Minibinder design against a Planctomycetia carboxypeptidase regulatory-like domain-containing protein

Target sequence: MMKHQIARVLVLVSIAGTCLSTASCQKTDPNRKETIPVCGEVYVDGQPAAMLQIQCHPVEGMDTQQPTITQAVTDQEGKFQLATYEAGDGAPVGEYKLTFVWQNFSAVAASYSGPDKLKKRYADPGKSPFPLRVEKGKQVDLGRIELSTK

Starting binder: QEFELEGLYFDKQEFEKLVEVLEIRGSFTEEDVLKEVKRFYKRMGLELSEEDYKRFAKLFLEYLKERQ

Predicted structure:
């Protein structure tokens, strides 16, 4: 069925580490922007939401000099750390709106599929009530984000 | 809202952001696509074989050409 290209899904060991447990803000690639750790957790209808996708949308649009994509996926406890270049490295300095999409994750396909369980309620960055401001030298803990399927 | 390439699926929003990055760079070479595909999986904490990355990047590039 699915060939071997998907079967090598690395099981992400849920590292209960906080941004405080590492000094890993280091960048060795001069073409990479500095990133600032950002963490939080997502609950839907009062329950931790596992494998939920978080996207960061720059308020001023994508950087035309050094374009980046910043996103995260929640773990089994609904916890997440934003990532830009590698897992958990954070977000570049800037202003963002957050969106949330909750599709089924296929470990075999290493991808998401099916309808958004949130019914696109939180998927439009233009209507997002969830800001994120990232400043140099200031790690961000977004705390618990409460979403509803209504 | 999903995109399937030989059993690999993307969320449409993630796919469109990837396209935007490539458009800002001004070209869609196989090497450019390969780099961004690898970065996508690195952000998720996943690693595919080099062969799979190259195959995926080639299919993705073909899709981008047809989209235009």
């Amino acid at each position: 069925m699915m060939k071997h290209q998907i079967a090598r899904v690395l099981v992400l060991v849920s590292i209960a580490g906080t941004c405080l447990s590492t000094a890993s803000c280091q960048k060795t690639d001069p073409n990479r922007k500095e990133t600032i750790p950002v963490c939080g957790e997502v609950y839907v209808d009062g329950q931790p939401a596992a494998m939920l996708q978080i996207q960061c949308h720059p308020v001023e649009g994508m950087d035309t000099q050094q374009p980046t994509i910043t996103q995260a996926v929640t773990d089994q406890e609904g916890k997440f750390q934003l990532a830009t270049y590698e897992a958990g490295d954070g977000a570049p300095v800037g202003e963002y709106k957050l969106t949330f999409v909750w599709q089924n994750f296929s470990a075999v396909a290493a991808s998401y599929s099916g309808p958004d369980k949130l019914k696109k309620r939180y998927a439009d960055p233009g209507k997002s009530p969830f800001p994120l401001r990232v400043e140099k030298g200031k790690q961000v803990d977004l705390g618990r984000i409460e979403l509803s399927t209504k | 809202q999903e995109f399937e390439l030989e059993g690999l699926y993307f969320d449409k929003q993630e796919f469109e952001k990837l396209v935007e990055v490539l458009e800002i760079r001004g070209s869609f070479t196989e090497e450019d696509v390969l780099k961004e595909v690898k970065r996508f999986y690195k952000r998720m904490g996943l690693e595919l074989s080099e062969e799979d990355y190259k195959r995926f990047a080639k299919l993705f590039l073909e899709y981008l050409k047809e989209r235009q």

Every structure and binding outcome described here was computed, and none was measured.

1. Where F10Y and I24E were made together, predicted affinity slipped. The binder's F10, on the second strand, had no lasting target contact, whereas its I24, on the first helix, lay against target M62, T64 and P67. The mutant could not be placed reliably. A charge on that largely nonpolar patch was a plausible cause, though neither swap was tried alone. The starting design remained the incumbent.

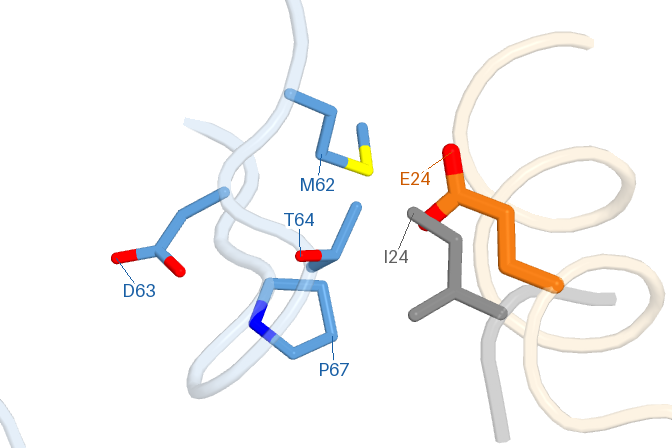
I24E laid onto the earlier pose beside target M62, D63, T64 and P67, with the old side chain gray, the new one orange and target residues blue. Throughout, dashed lines are the polar contacts of just the one model drawn; the description keeps to bonds found in a majority of the models.

2. In the R55E mutant, predicted binding was about as strong as in the incumbent. Neither side chain at this third-helix position held on to the target, which may be why reversing the charge mattered little. Binder G7 gained a backbone hydrogen bond to target S111, but the swap was not kept.

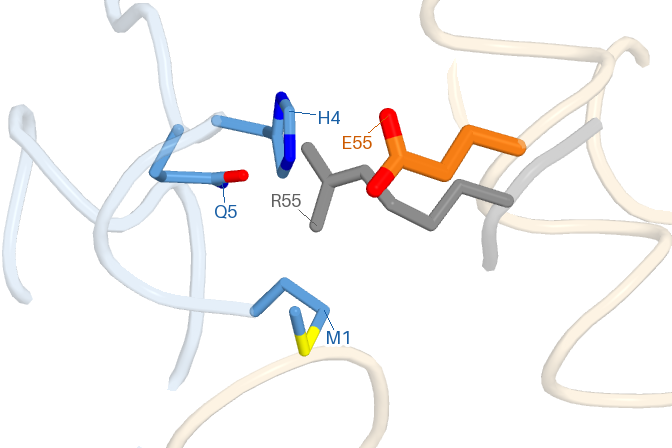
R55E with target M1, H4 and Q5.

3. The predicted affinity conferred by E20I with L48A trailed the incumbent's. The binder's E20, on the first helix, had rested on target M62, while its loop residue L48 had no steady partner. Isoleucine might seem a good match for methionine, yet no dependable pose emerged. Either swap could have been responsible, and both were dropped.

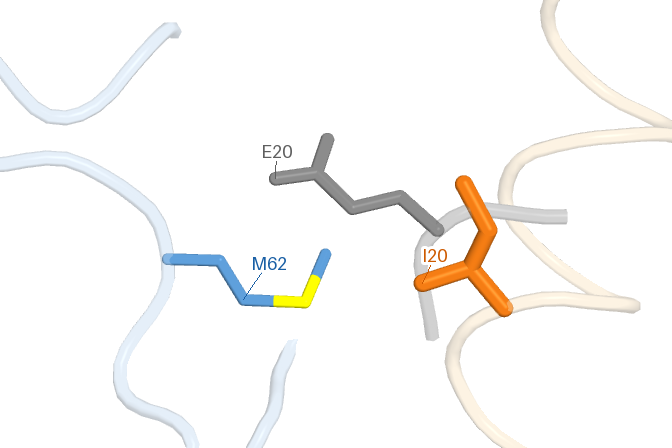
E20I with target M62.

4. With R55H, modelled affinity was roughly preserved. Histidine, like arginine and glutamate before it, made no persistent target contact, suggesting that binder position 55 contributed little to the interface. The incumbent stayed.

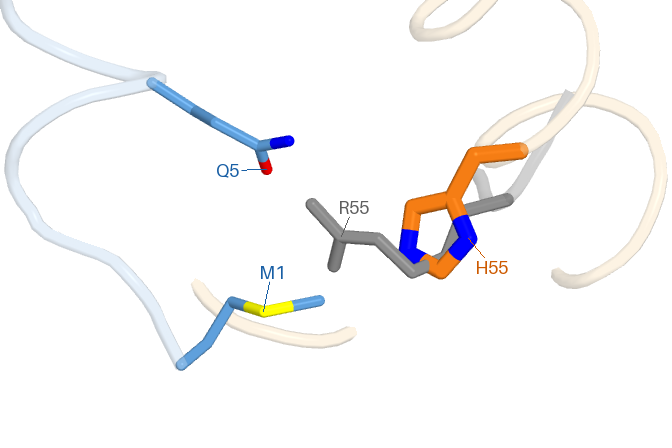
R55H with target M1 and Q5.

5. In the mutant carrying L8F and E20Q, predicted binding was stronger than in the incumbent. On the binder's second strand, L8 had grazed target A109 and S111, and F8 made no steady contact. Q20 lay on target M62 as E20 had, but without the charge. The pose shifted: binder E14 gained a hydrogen bond to target Q55, binder M44 gained a backbone hydrogen bond to target Y112, and binder R39 came near the like-charged target R32. The new bonds may have explained the gain, though neither swap could be credited alone. This mutant became the incumbent.

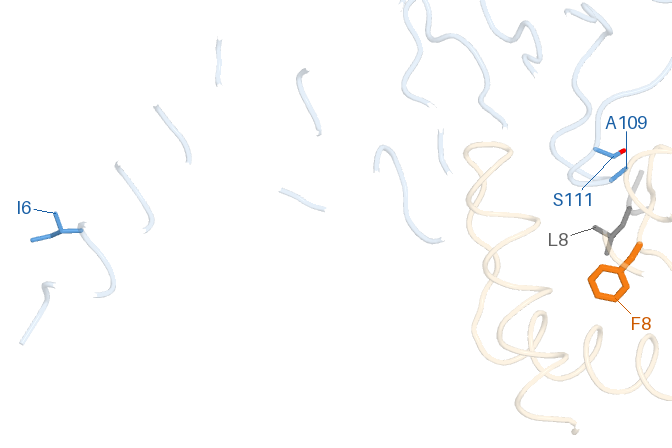
L8F with target I6, A109 and S111.

6. The computed affinity conferred by E14Y fell far below the incumbent's. The binder's E14, on the first helix, had both leaned on target Q55 and hydrogen-bonded to it. With tyrosine there, the binder had no convincing placement. A bulky ring probably could not reproduce the fit between a carboxylate and the glutamine's amide, and E14 was retained.

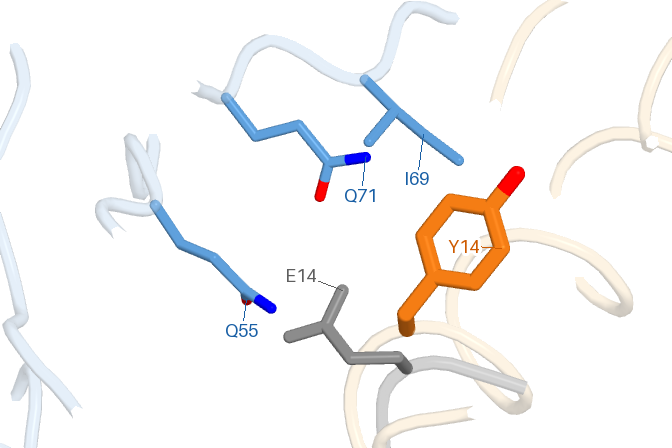
E14Y with target Q55, I69 and Q71.

7. Where R39W and M44E were combined, predicted affinity dropped steeply. Both positions lay on the binder's second helix. R39 had formed a salt bridge with target D29 and rested on target Y85, despite sitting near target R32. M44 had lain against target Y112 and hydrogen-bonded to it through the backbone. The mutant's pose was uncertain. Losing the salt bridge or putting a charge against the aromatic ring could each have hurt, and the pair was discarded.

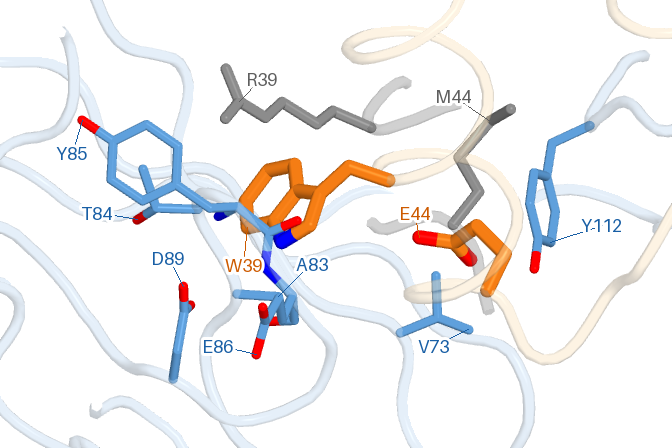
M44E and R39W laid onto the earlier pose, with target residues including V73, T84, Y85 and Y112.

8. In the I24Q and R43E double mutant, modelled binding was much weaker than in the incumbent. Binder I24 had covered target M62, T64 and P67. Binder R43, on the second helix, had stretched across target I69, Q71, A83 and T84 and donated a hydrogen bond to the T84 backbone. No trustworthy pose remained. Glutamate is shorter and cannot donate that bond, while glutamine made position 24 polar, so both swaps were suspect. Neither was kept.

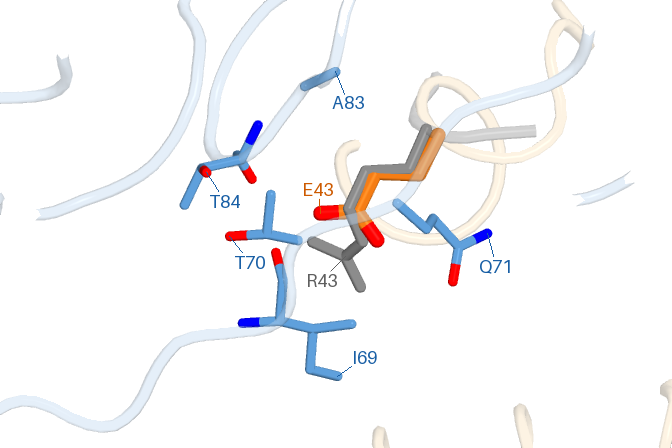
R43E laid onto the earlier pose, with target I69, T70, Q71, A83 and T84.

9. The predicted affinity conferred by E6K exceeded the incumbent's. This binder loop position had no steady target contact before or after, but binder R43 gained a hydrogen bond to target Q71. Any benefit of the charge reversal was presumably indirect, and the contacts did not show how it arose. The mutant became the incumbent.

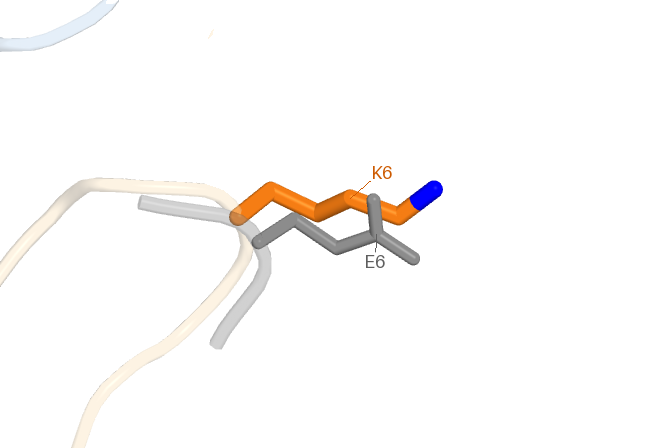
E6K, with no target residue near enough to be drawn.

10. When Q20M and L46M were made together, predicted affinity fell sharply. Binder Q20 had touched target M62, and binder L46, in the loop after the second helix, had nestled against target F105 and Y112. The mutant could not be docked with any certainty. Flexible methionine may have fitted the aromatic patch less well than branched leucine, but this was also the second setback involving a nonpolar residue at position 20. Both swaps were dropped.

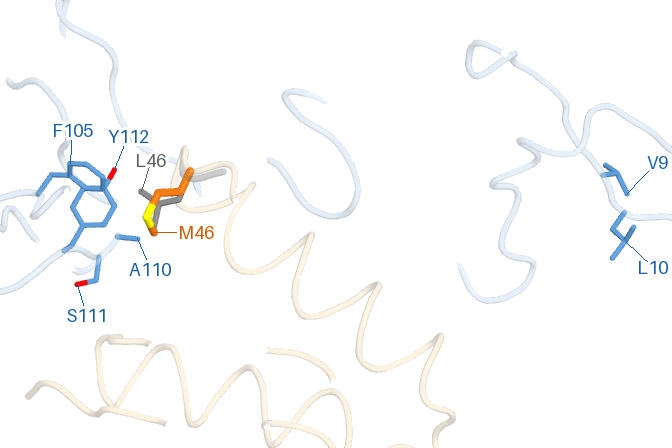
L46M with target residues including F105, A110, S111 and Y112.

11. In the K35N mutant, computed binding was weaker than in the incumbent. The binder's K35, on the second helix, had only brushed target D29, and the shorter, neutral asparagine had no lasting contact. Even a loose attraction between lysine and aspartate may have been useful, and K35 stayed.

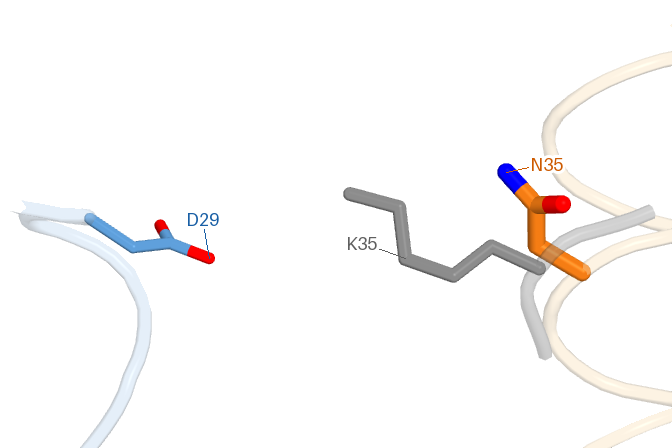
K35N with target D29.

12. The predicted affinity conferred by L18K lagged far behind the incumbent's. Binder L18, on the first helix, had made only glancing contact with target I69, yet the mutant had no reliable pose. So small a contact hardly explained the loss. The leucine may also have supported the binder's own core, where a charge would be costly. The swap was rejected.

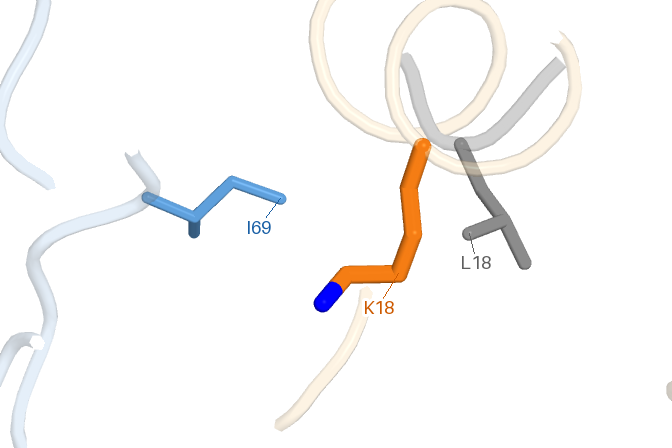
L18K with target I69.

13. With L18N, modelled affinity again fell a long way below the incumbent's. The light touch on target I69 gave way to another uncertain pose. Because asparagine is neutral, charge alone could not account for both results at binder position 18, and the loss of a hydrophobic side chain was the likelier common cause. L18 stayed.

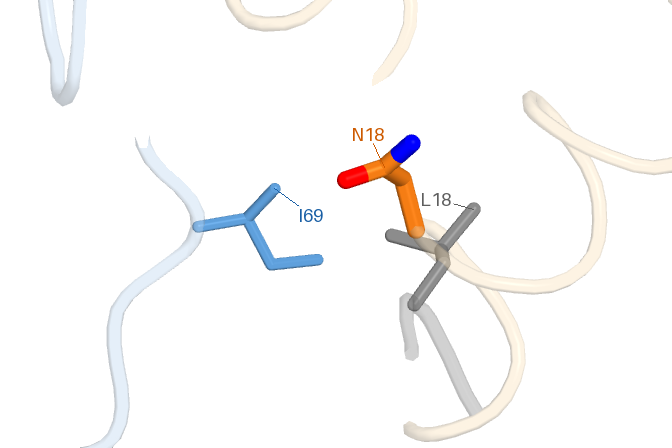
L18N with target I69.

14. In the mutant combining G45L and D52G, predicted binding was about level with the incumbent's. In the binder's loop, L45 settled against target V73, which glycine had only skimmed. On its third helix, G52 lost the contact D52 had made with target A7. Binder K17 also gained a hydrogen bond to the backbone of target C56. The changes may have offset each other or simply mattered little, and the pair was not carried forward.

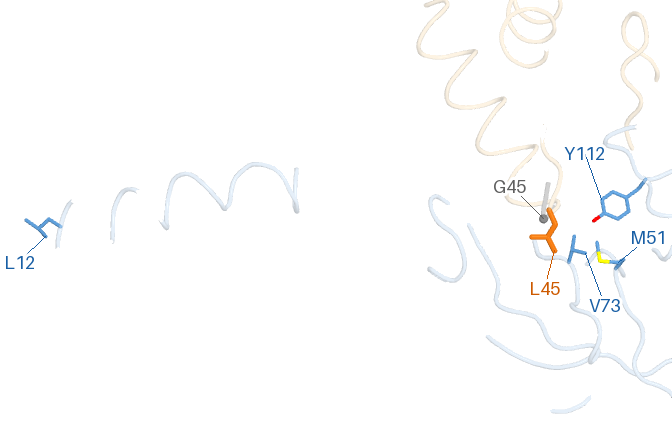
G45L with target L12, M51, V73 and Y112.

15. The computed affinity conferred by L48D was lower than the incumbent's. The binder's loop residue L48 had by now been lying against target A7, and aspartate lost that contact. The pose shifted, bringing binder Y9 to target Q103 and binder K42 to target E86 and the A87 backbone. Binder R39 moved away from target R32, but binder E2 and E14 no longer rested on target S113 and Q55. Together with the earlier L48A pair, this suggested that a large nonpolar side chain here helped to hold the arrangement. L48 was retained.

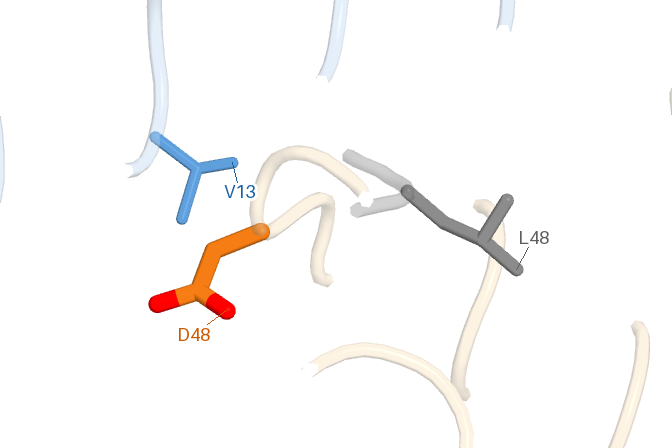
L48D with target V13, the old binder laid onto the new pose.

16. Where I24L was made, predicted affinity climbed. The binder's leucine met the same target residues as isoleucine had: M62, T64 and P67. It stayed nonpolar, unlike the glutamate and glutamine tried there in pairs. With its branch farther from the backbone, it may have fitted the patch or the helix better, although the contacts did not show which. This mutant became the incumbent.

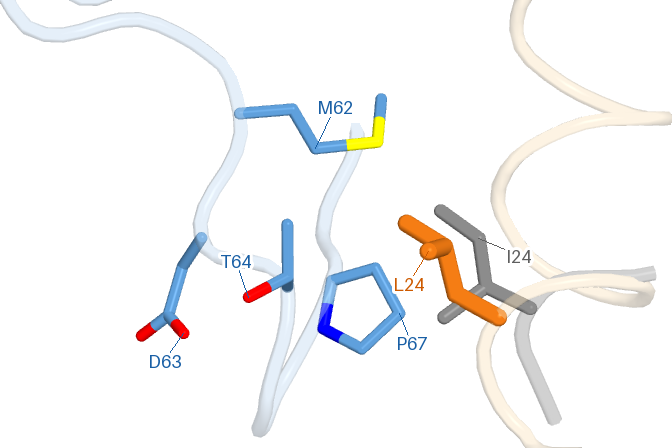
I24L with target M62, D63, T64 and P67.

17. In the R39H mutant, modelled binding was far weaker than in the incumbent. The binder's histidine still leaned on target Y85 but lost arginine's hydrogen bond to that residue's backbone. The pose shifted, and binder M44 lost its backbone bond to target Y112 while binder Y9 picked up target A109. Relieving the like-charge approach to target R32 did not compensate. As with the R39W pair, a ring appeared unable to replace arginine's reach and hydrogen bonding, so R39 stayed.

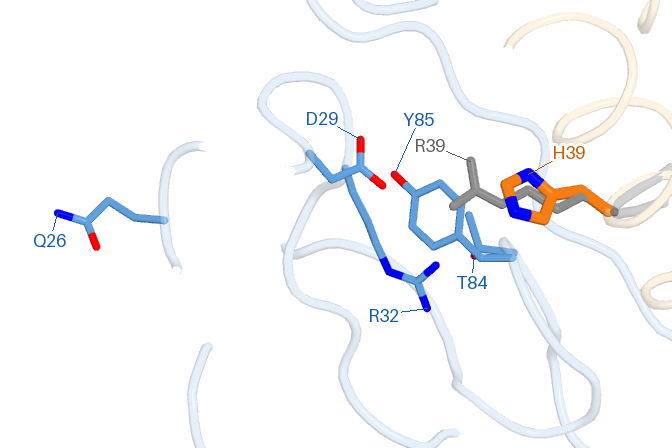
R39H with target Q26, D29, R32, T84 and Y85.

18. The predicted affinity conferred by V21L with D52E surpassed the incumbent's. On the binder's first helix, V21 had touched target M62, P67, T68 and I69, and L21 kept all but M62. Neither D52 nor E52 engaged the target steadily. Leucine may have filled its site more snugly, and both new residues generally favor helices more than the old ones, but the swaps were not separated. The double mutant became the incumbent.

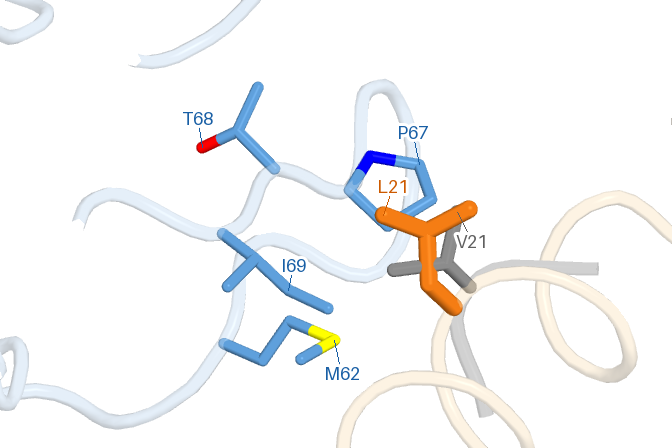
V21L with target M62, P67, T68 and I69.

19. With L46F, predicted affinity declined. The binder's phenylalanine met target F105, A110, S111 and Y112, just as leucine had, and binder M44 gained contact with Y112. The contacts did not explain the loss. In light of the L46M pair, the site may have preferred leucine's shape over other hydrophobic side chains. The swap was not kept.

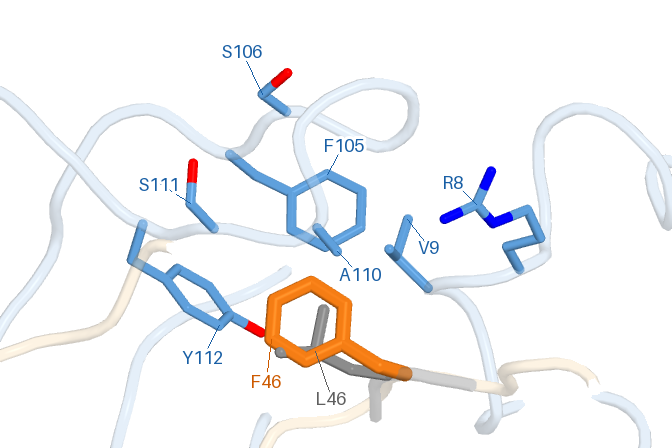
L46F with target residues including F105, A110, S111 and Y112.

The best design overall was mutant 18, carrying E6K, L8F, E20Q, V21L, I24L and D52E. It was predicted to bind far better than the starting design, and its interface was modelled with confidence.

Final binder: QEFELKGFYFDKQEFEKLVQLLELRGSFTEEDVLKEVKRFYKRMGLELSEEEYKRFAKLFLEYLKERQ

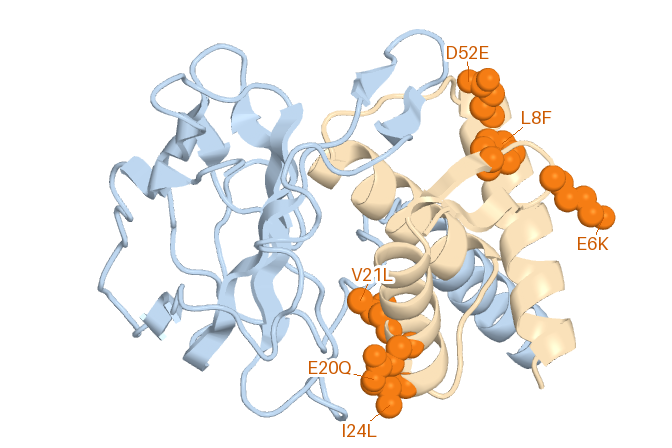
The whole final complex, with the target pale blue, the binder pale orange and the side chains that differ from the start shown as orange spheres.

Against this target, the predictions favored a first helix with both nonpolar and polar contacts. Binder L21 and L24 covered the target loop residues M62, T64, P67, T68 and I69, with Q20 also against M62, although only L24 was shown to help by itself. Binder E14 hydrogen-bonded to target Q55, and binder K17 to target Q55 and H57. On the second helix, long, positive hydrogen-bond donors were favored: R39 at target Y85, R43 at target Q71 and T84, and K35 near target D29. Binder M44 bonded through its backbone to target Y112, and L46 suited the patch formed by target F105 and Y112. On the first strand, binder E2 met target S113 and G114.

The predictions argued against polar residues at binder position 18, tyrosine at 14, asparagine at 35, histidine at 39, phenylalanine at 46 and aspartate at 48. Less certainly, because they appeared only in pairs, they disfavored nonpolar residues at 20, polar ones at 24, tryptophan at 39, glutamate at 43 or 44 and methionine at 46. Position 55 tolerated both swaps tried, but a residue with little target contact, such as L18, was not necessarily free to change.